Engineer: A proline set in a strand marks the site on our target, large ribosomal subunit protein bL9 from Candidatus Vogelbacteria. The binder is a nanobody, numbered sequentially along its chain.

The target sequence is: MKVILLKNVPRVGERYEIKEVAPGYARNILFRQNLALPVTPENLKKAKTWQAGRERERAGGEELAETAAKKLTGYTLPMLAKASAEGHLFAGLDKNEVVSALTKETGIKLTAEALALAKPIKSLGLHQLSARLTGGREVQFQILVSPEK

The starting nanobody is: QVQLQESGGGLVQAGGSLRLSCAASEHTSGINVMGWFRQAPGKEREFVAAIFLSNDATYYADSVKGRFTISRDNAKRTQYLQMSSLKPEDTAVYYCAADDRRNFDEKPESFDYWGQGTQVTVSS

Predicted complex (target, then binder):
Amino acid sequence: MKVILLKNVPRVGERYEIKEVAPGYARNILFRQNLALPVTPENLKKAKTWQAGRERERAGGEELAETAAKKLTGYTLPMLAKASAEGHLFAGLDKNEVVSALTKETGIKLTAEALALAKPIKSLGLHQLSARLTGGREVQFQILVSPEK
Amino acid sequence: QVQLQESGGGLVQAGGSLRLSCAASEHTSGINVMGWFRQAPGKEREFVAAIFLSNDATYYADSVKGRFTISRDNAKRTQYLQMSSLKPEDTAVYYCAADDRRNFDEKPESFDYWGQGTQVTVSS
Repeated sequence: MKVILLKNVPRVGERYEIKEVAPGYARNILFRQNLALPVTPENLKKAKTWQAGRERERAGGEELAETAAKKLTGYTLPMLAKASAEGHLFAGLDKNEVVSALTKETGIKLTAEALALAKPIKSLGLHQLSARLTGGREVQFQILVSPEK
Repeated sequence: QVQLQESGGGLVQAGGSLRLSCAASEHTSGINVMGWFRQAPGKEREFVAAIFLSNDATYYADSVKGRFTISRDNAKRTQYLQMSSLKPEDTAVYYCAADDRRNFDEKPESFDYWGQGTQVTVSS
């Protein structure tokens, strides 16, 4: 019999898919545990609405990630920091400071965890960085750390 | 379309100072970095200095660090290159350049907009 999945079911299918399953399995496991609905005209109409909503959300997230990736790829983020005459920063620049500066300069909002920065930046000059954007896309950019007057 | 106009070039004695200016025809939101390149006869165009318009962050070629200072006046849409302790090796045509926020590196290909150039000659 055909059923509409309400959740991901291992070895059967993903949420909102329509799958053919054995009638006994559907009645005794899937329906009893609220993991699926029987295919009816009313339930098909609901499933189409749910699938359309899910597809719209996924497509929207992918567009935002693609736009951010195009803006950030190869971008140079200028940052000011207080440094010694030898170019050593008095206070290192951490992920939070980089994310804040990036948002101010570009409007791109990242979590600190999105940046591949293992240790704070402690020197002036050009530094290569990578970020993982929404949807798992990875981009390369750089920062230029210049002395604060 | 941005147009850049340099001024302030000329002849100067070694050890002297000179200030170059570069005026932009209009303020545009697409320009994020301005800078200077130079070209001596028979050589390739080389990077000198850059300034980022969002926060005045600066970057200098090693050959001019400590001798040259780049700055700007946003109200006048003008950037400046203050050159001090000039050497005969600094003799070149100096070009103002601008770019719209892409890759920054020390390469001329990274800059979309260019001035016509101004001659600087340093005599010994």

How do the two meet?

Analyst: Every structure and outcome here is a prediction, with no measurement behind it. That proline is target P78, and the nanobody's CDR2 loop gathers around it. Binder F52 lies against target T76, P78 and L144, and binder A57 also touches P78. Binder N55 hydrogen-bonds to the proline's backbone and rests against both it and target L80.

Nearby, binder S54 hydrogen-bonds to target E105, the backbone of binder T58 bonds to target S146, and binder Y59 covers target L126 and L144. From CDR3, N103 touches target G74, while F104 leans on target T76 and uses its backbone to bond with T76 and Q142. This design is our first template, meaning the best so far, against which a new variant is judged.

Engineer: The first round combines S54->N, N55->R and A57->P in CDR2 with F104->P in CDR3. How does it fare?

Analyst: It underperforms the template by a wide margin in silico. No reliable binding arrangement emerges, so only the old contacts can guide us. The replacements disturb the serine that bonds to target E105, the residues around target P78 and the ring on target T76. Proline also restricts the backbone and lacks an amide hydrogen, which could matter where F104 bonds through its backbone. No single replacement can be blamed, and none is kept.

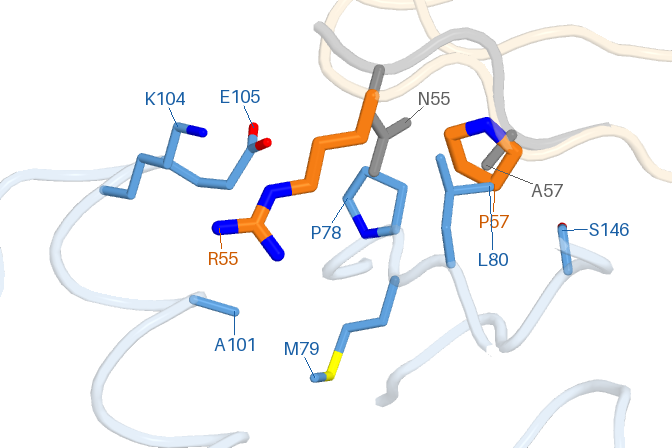
Binder N55->R and A57->P are overlaid on the template's pose near target P78, L80 and E105, with old side chains gray, new ones orange and target residues blue. These views use one predicted model apiece and draw its polar contacts as dashes; a bond that most other predictions lack is treated as absent in the text.

Engineer: What does D112->P in CDR3 do?

Analyst: This variant outperforms the template in silico and takes its place. Neither aspartate nor proline holds a lasting contact with the target here, and elsewhere binder N55 stops touching target L80. The contacts do not explain the gain.

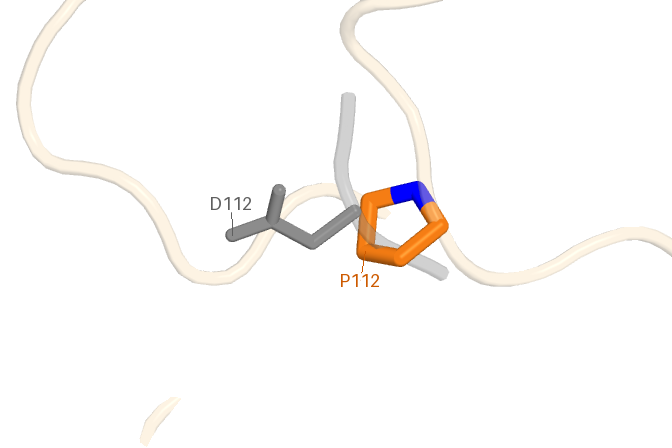
Binder D112->P is shown with no target residue close enough to draw.

Engineer: With P112 carried forward, what about F52->M in CDR2?

Analyst: In silico, it underperforms heavily. Phenylalanine spreads a flat, rigid ring across target T76, P78 and L144, whereas the methionine variant cannot be placed with confidence. Methionine is hydrophobic too, but narrow and flexible, so I infer that this patch favors a particular shape as well as a nonpolar surface. F52 stays.

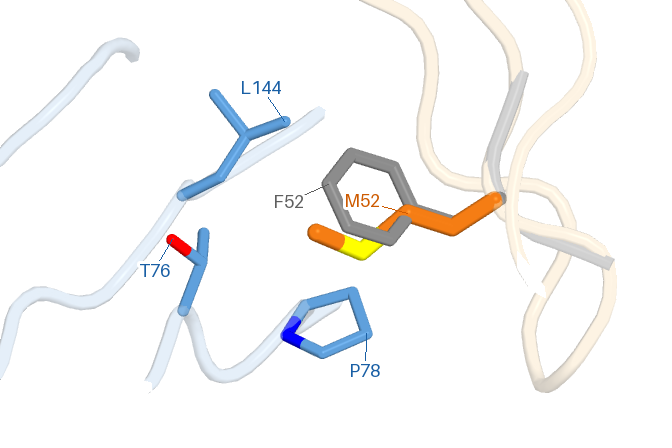
Binder F52->M is overlaid on the template's pose beside target T76, P78 and L144.

Engineer: And F52->Y at the same position?

Analyst: Tyrosine also underperforms the template greatly in silico, leaving no dependable model of the complex. It keeps the ring that meets target T76, P78 and L144 but adds a hydroxyl at the tip. That group may lack room, or be buried without a hydrogen-bond partner. Together with methionine, it suggests a preference for a plain nonpolar ring, and the template keeps one.

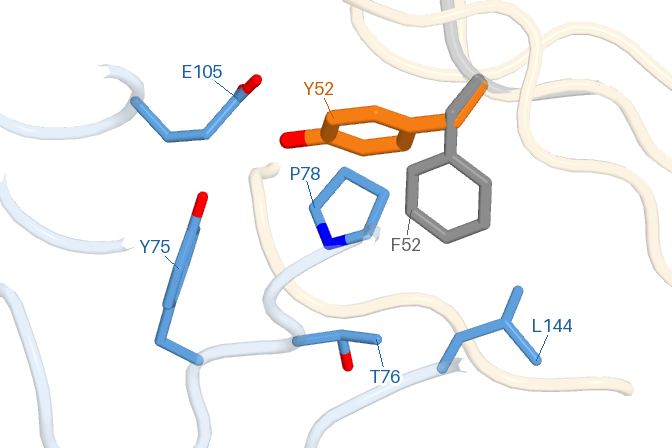
Binder F52->Y is laid onto the template's pose among target Y75, T76, P78, E105 and L144.

Engineer: The next round makes N32->R in CDR1. What happens?

Analyst: It outperforms the template in silico, so R32 is carried forward. The asparagine has no stable contact with the target. Arginine lies along target Y75 and hydrogen-bonds to it, bonds to the backbone of target T76, and forms a salt bridge with target E105. Binder R102 also gains a hydrogen bond to the backbone of target K70.

Arginine's long side chain ends in a flat, positively charged group rich in hydrogen-bond donors. That plausibly suits a spot where an aromatic ring, a backbone carbonyl and an acid lie close together.

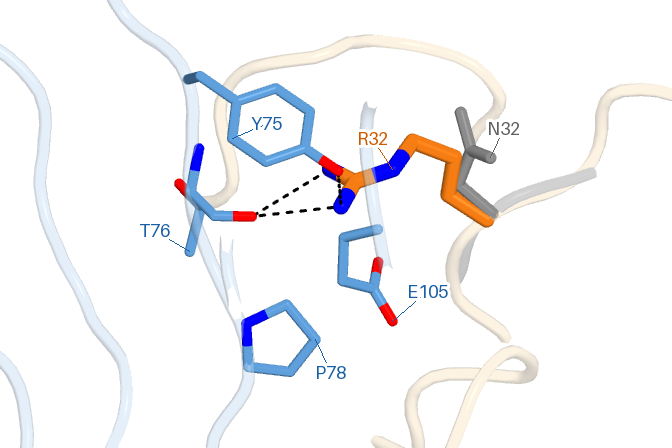
Binder N32->R is shown with target Y75, T76, P78 and E105.

Engineer: How about R32->Y together with D99->T, E106->L and P112->D in CDR3?

Analyst: That set underperforms sharply in silico and is dropped. The variant has no trustworthy placement on the target. Of the replaced residues, only R32 makes steady contacts in the template, with target Y75, T76 and E105, and neutral tyrosine cannot reproduce its salt bridge. That loss is a reasonable suspect, although the CDR3 replacements could also alter the loop's shape.

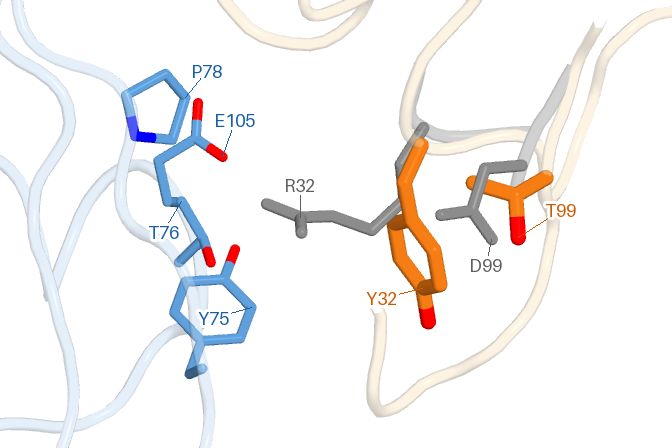
Binder R32->Y and D99->T are overlaid on the template's pose near target Y75, T76, P78 and E105.

Engineer: F52->Y now comes up on the template that carries R32. What is the result?

Analyst: Once more it underperforms by a large margin in silico. Phenylalanine's fit against target T76, P78 and L144 gives way to an uncertain complex. The contacts from R32 apparently cannot make up for the added hydroxyl, so F52 remains.

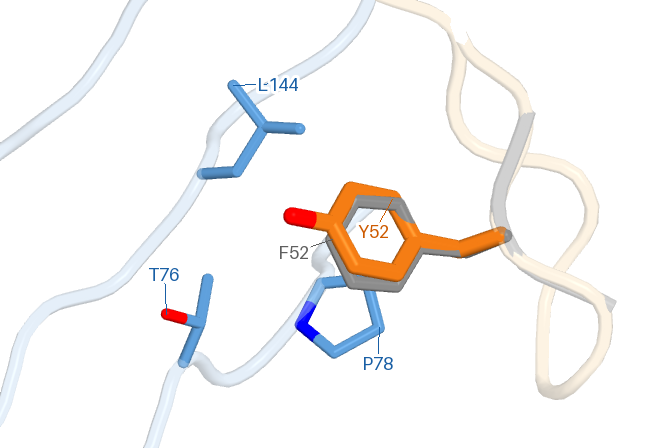
Binder F52->Y is superimposed on the template's pose next to target T76, P78 and L144.

Engineer: What comes of N55->V alone, in CDR2?

Analyst: It roughly matches the template in silico and is not adopted. Asparagine both touches target P78 and hydrogen-bonds to its backbone. Valine keeps the touch, but its side chain cannot make the bond. Either that bond contributes little, or nonpolar contact with the proline ring compensates for it.

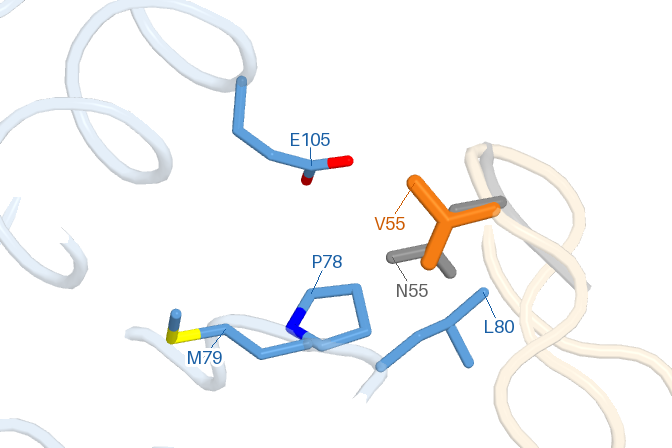
Binder N55->V is shown near target P78, M79, L80 and E105.

Engineer: And N55->V combined with D99->T, N103->K and D105->Q in CDR3?

Analyst: The combination outperforms the template in silico, and all four replacements are carried forward. Binder V55 again rests on target P78 without the backbone bond. Binder K103 still touches target G74 but gives up the hydrogen bonds that N103 makes to target T76 and Q142 in the outgoing template. Binder F104 loses its backbone bond to Q142 as well, and binder positions 99 and 105 have no persistent contact before or after.

Those losses do not account for a gain. Removing two aspartates and adding a lysine makes CDR3 more positive, which might matter, but that is conjecture. Valine alone changes little, so the CDR3 replacements probably contribute, though none can be singled out.

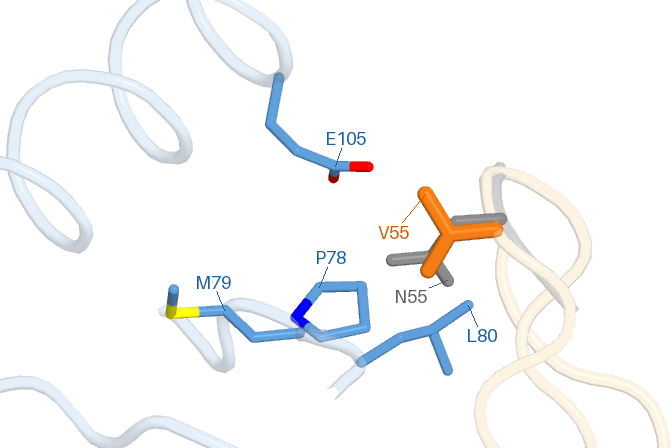
Binder N55->V appears alongside target P78, M79, L80 and E105.

Engineer: How does F104->D in CDR3 compare with this template?

Analyst: It underperforms severely in silico, and F104 is retained. Phenylalanine presses against target T76 and bonds to it through the backbone, while the aspartate variant finds no convincing position. Aspartate could in principle make the same backbone bond, so the likelier trouble is trading a broad nonpolar ring for a small charged group that prefers water.

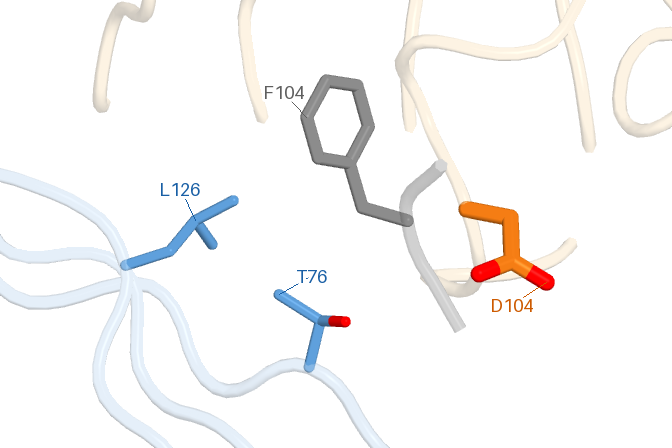
Binder F104->D is overlaid on the template's pose with target T76 and L126.

Engineer: What if P112->D restores the starting residue there?

Analyst: The two designs are about level in silico, so the template keeps P112. Neither residue engages the target steadily. The earlier advantage of proline thus seems to depend on the surrounding sequence.

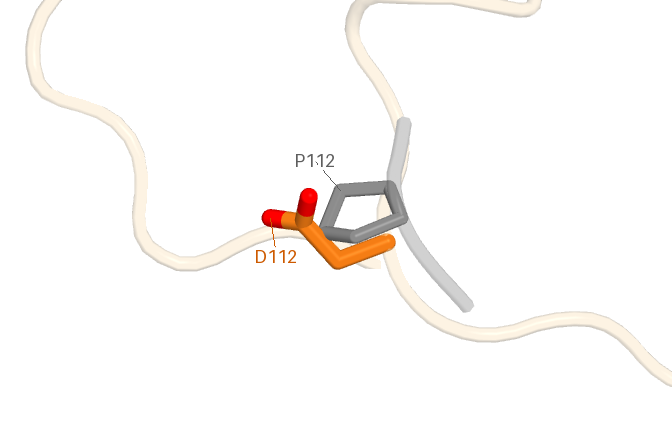
Binder P112->D is shown with no target residue within drawing range.

Engineer: What about E106->P, also in CDR3?

Analyst: It performs on a par with the template in silico and is not kept. Binder position 106 has no regular target partner with either side chain. Elsewhere, binder R32 loses its salt bridge to target E105, and binder K103 loses touch with target G74. This suggests that those particular contacts are not indispensable, and that arginine offers more than its charge.

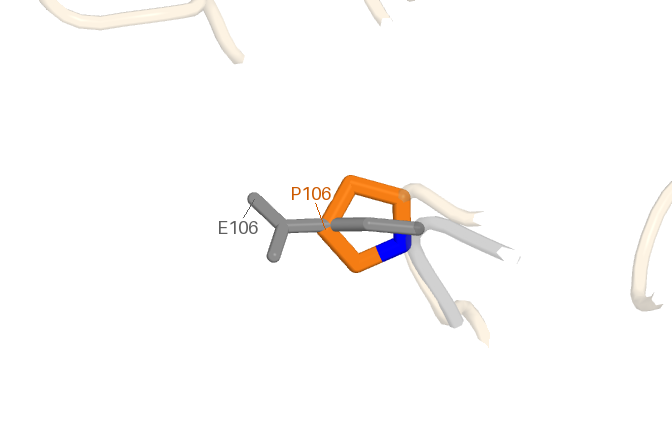
Binder E106->P is shown without target residues, none being near enough.

Engineer: How does the round with M34->V in CDR1 turn out?

Analyst: It is essentially a tie in silico, and M34 stays. Neither methionine nor the shorter, branched valine makes sustained contact with the target, which is consistent with a tolerated swap between nonpolar residues.

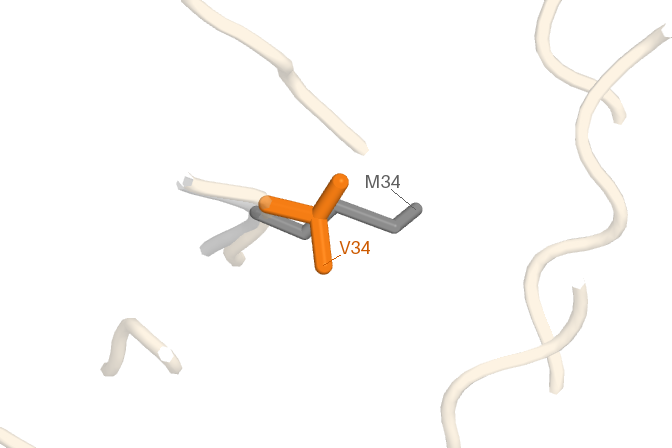
Binder M34->V is pictured with no target residue close enough to include.

Engineer: What follows from R32->Y, V55->T, R102->P and K103->N, spread over all three loops?

Analyst: The variant underperforms the template drastically in silico and is set aside, with no credible binding geometry to inspect. In the template, binder R102 bonds to the backbone of target K70, lies against target Y75 and pairs backbone to backbone with target T76. Proline has neither arginine's reach nor a backbone amide hydrogen. Replacing R32 disturbs the same Y75 and T76 patch, so losing both arginines may be the main cost. However, binder V55 on target P78 and binder K103 on target G74 change too, and the effects cannot be separated.

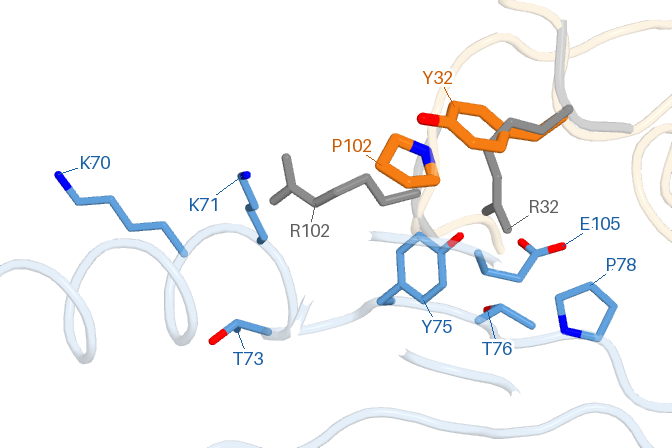
Binder R102->P and R32->Y are laid onto the template's pose near target K70, Y75, T76 and E105.

Engineer: And R32->N by itself?

Analyst: Going back to asparagine underperforms in silico, so R32 stays. The contacts from this position to target Y75, the T76 backbone and E105 all disappear. Binder F104 regains its backbone bond to target Q142, evidently without making up the difference. Asparagine is neutral and probably too short to span this patch, and the reversal supports arginine's value in a second sequence background.

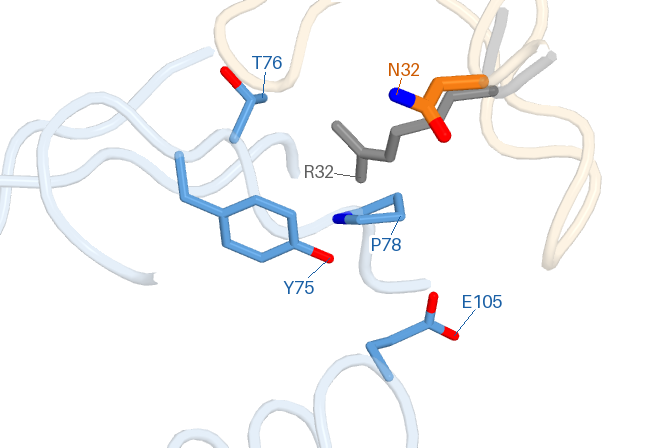
Binder R32->N is shown beside target Y75, T76, P78 and E105.

Engineer: What does G30->D in CDR1 change?

Analyst: Very little, as it runs about even with the template in silico. Neither glycine nor aspartate settles against the target, so the added side chain and charge seem to be tolerated without benefit. G30 is kept.

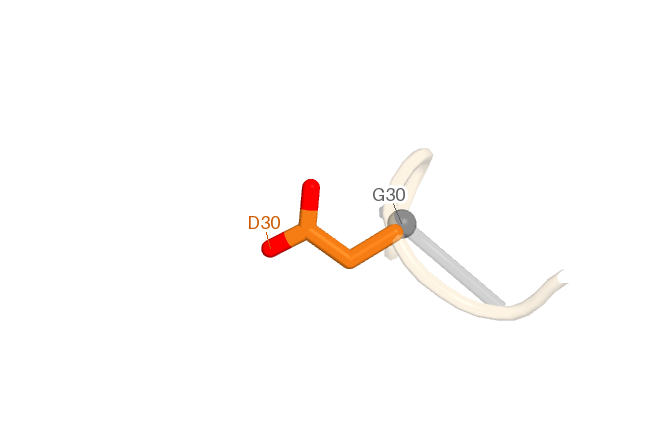
Binder G30->D is shown with no target residue near enough to appear.

Engineer: Which design is best overall?

Analyst: The one carrying N32->R, N55->V, D99->T, N103->K, D105->Q and D112->P. It far outperforms the starting nanobody in silico, and its interface is predicted with confidence.

Its sequence is: QVQLQESGGGLVQAGGSLRLSCAASEHTSGIRVMGWFRQAPGKEREFVAAIFLSVDATYYADSVKGRFTISRDNAKRTQYLQMSSLKPEDTAVYYCAATDRRKFQEKPESFPYWGQGTQVTVSS

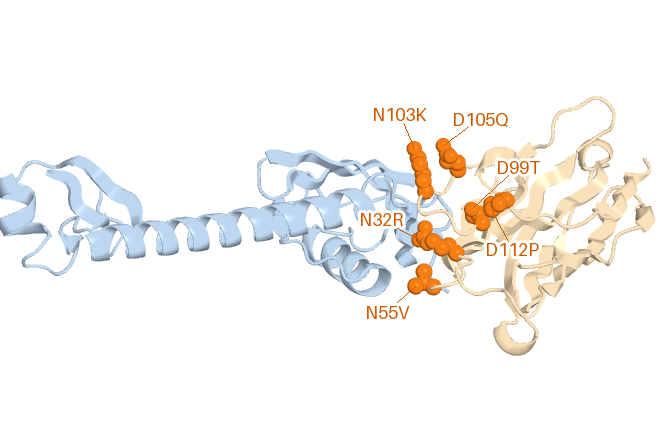
The whole final complex is shown with the target pale blue, the binder pale orange and the side chains that differ from the start as orange spheres.

Engineer: So what does this target want from a binder?

Analyst: The predictions favor nonpolar cover over its strands, with polar contacts alongside. They favor phenylalanine at binder position 52, against target T76, P78 and L144, and arginine at binder position 32, reaching target Y75, T76 and E105. At binder position 104, phenylalanine on target T76 is strongly preferred to aspartate. Position 55 accepts asparagine or valine against target P78.

Binder S54, A57, T58, Y59, R102 and K103 complete the modelled interface, although no round tests any of them alone. Binder positions 30, 34, 106 and 112 make no steady contact and tolerate the single replacements tried.

The predictions argue against methionine or tyrosine at binder position 52, aspartate at 104 and giving up R32. More tentatively, since the evidence comes from combined replacements, they also disfavor proline at 102 or 104, where the binder's backbone hydrogen-bonds to the target's strand.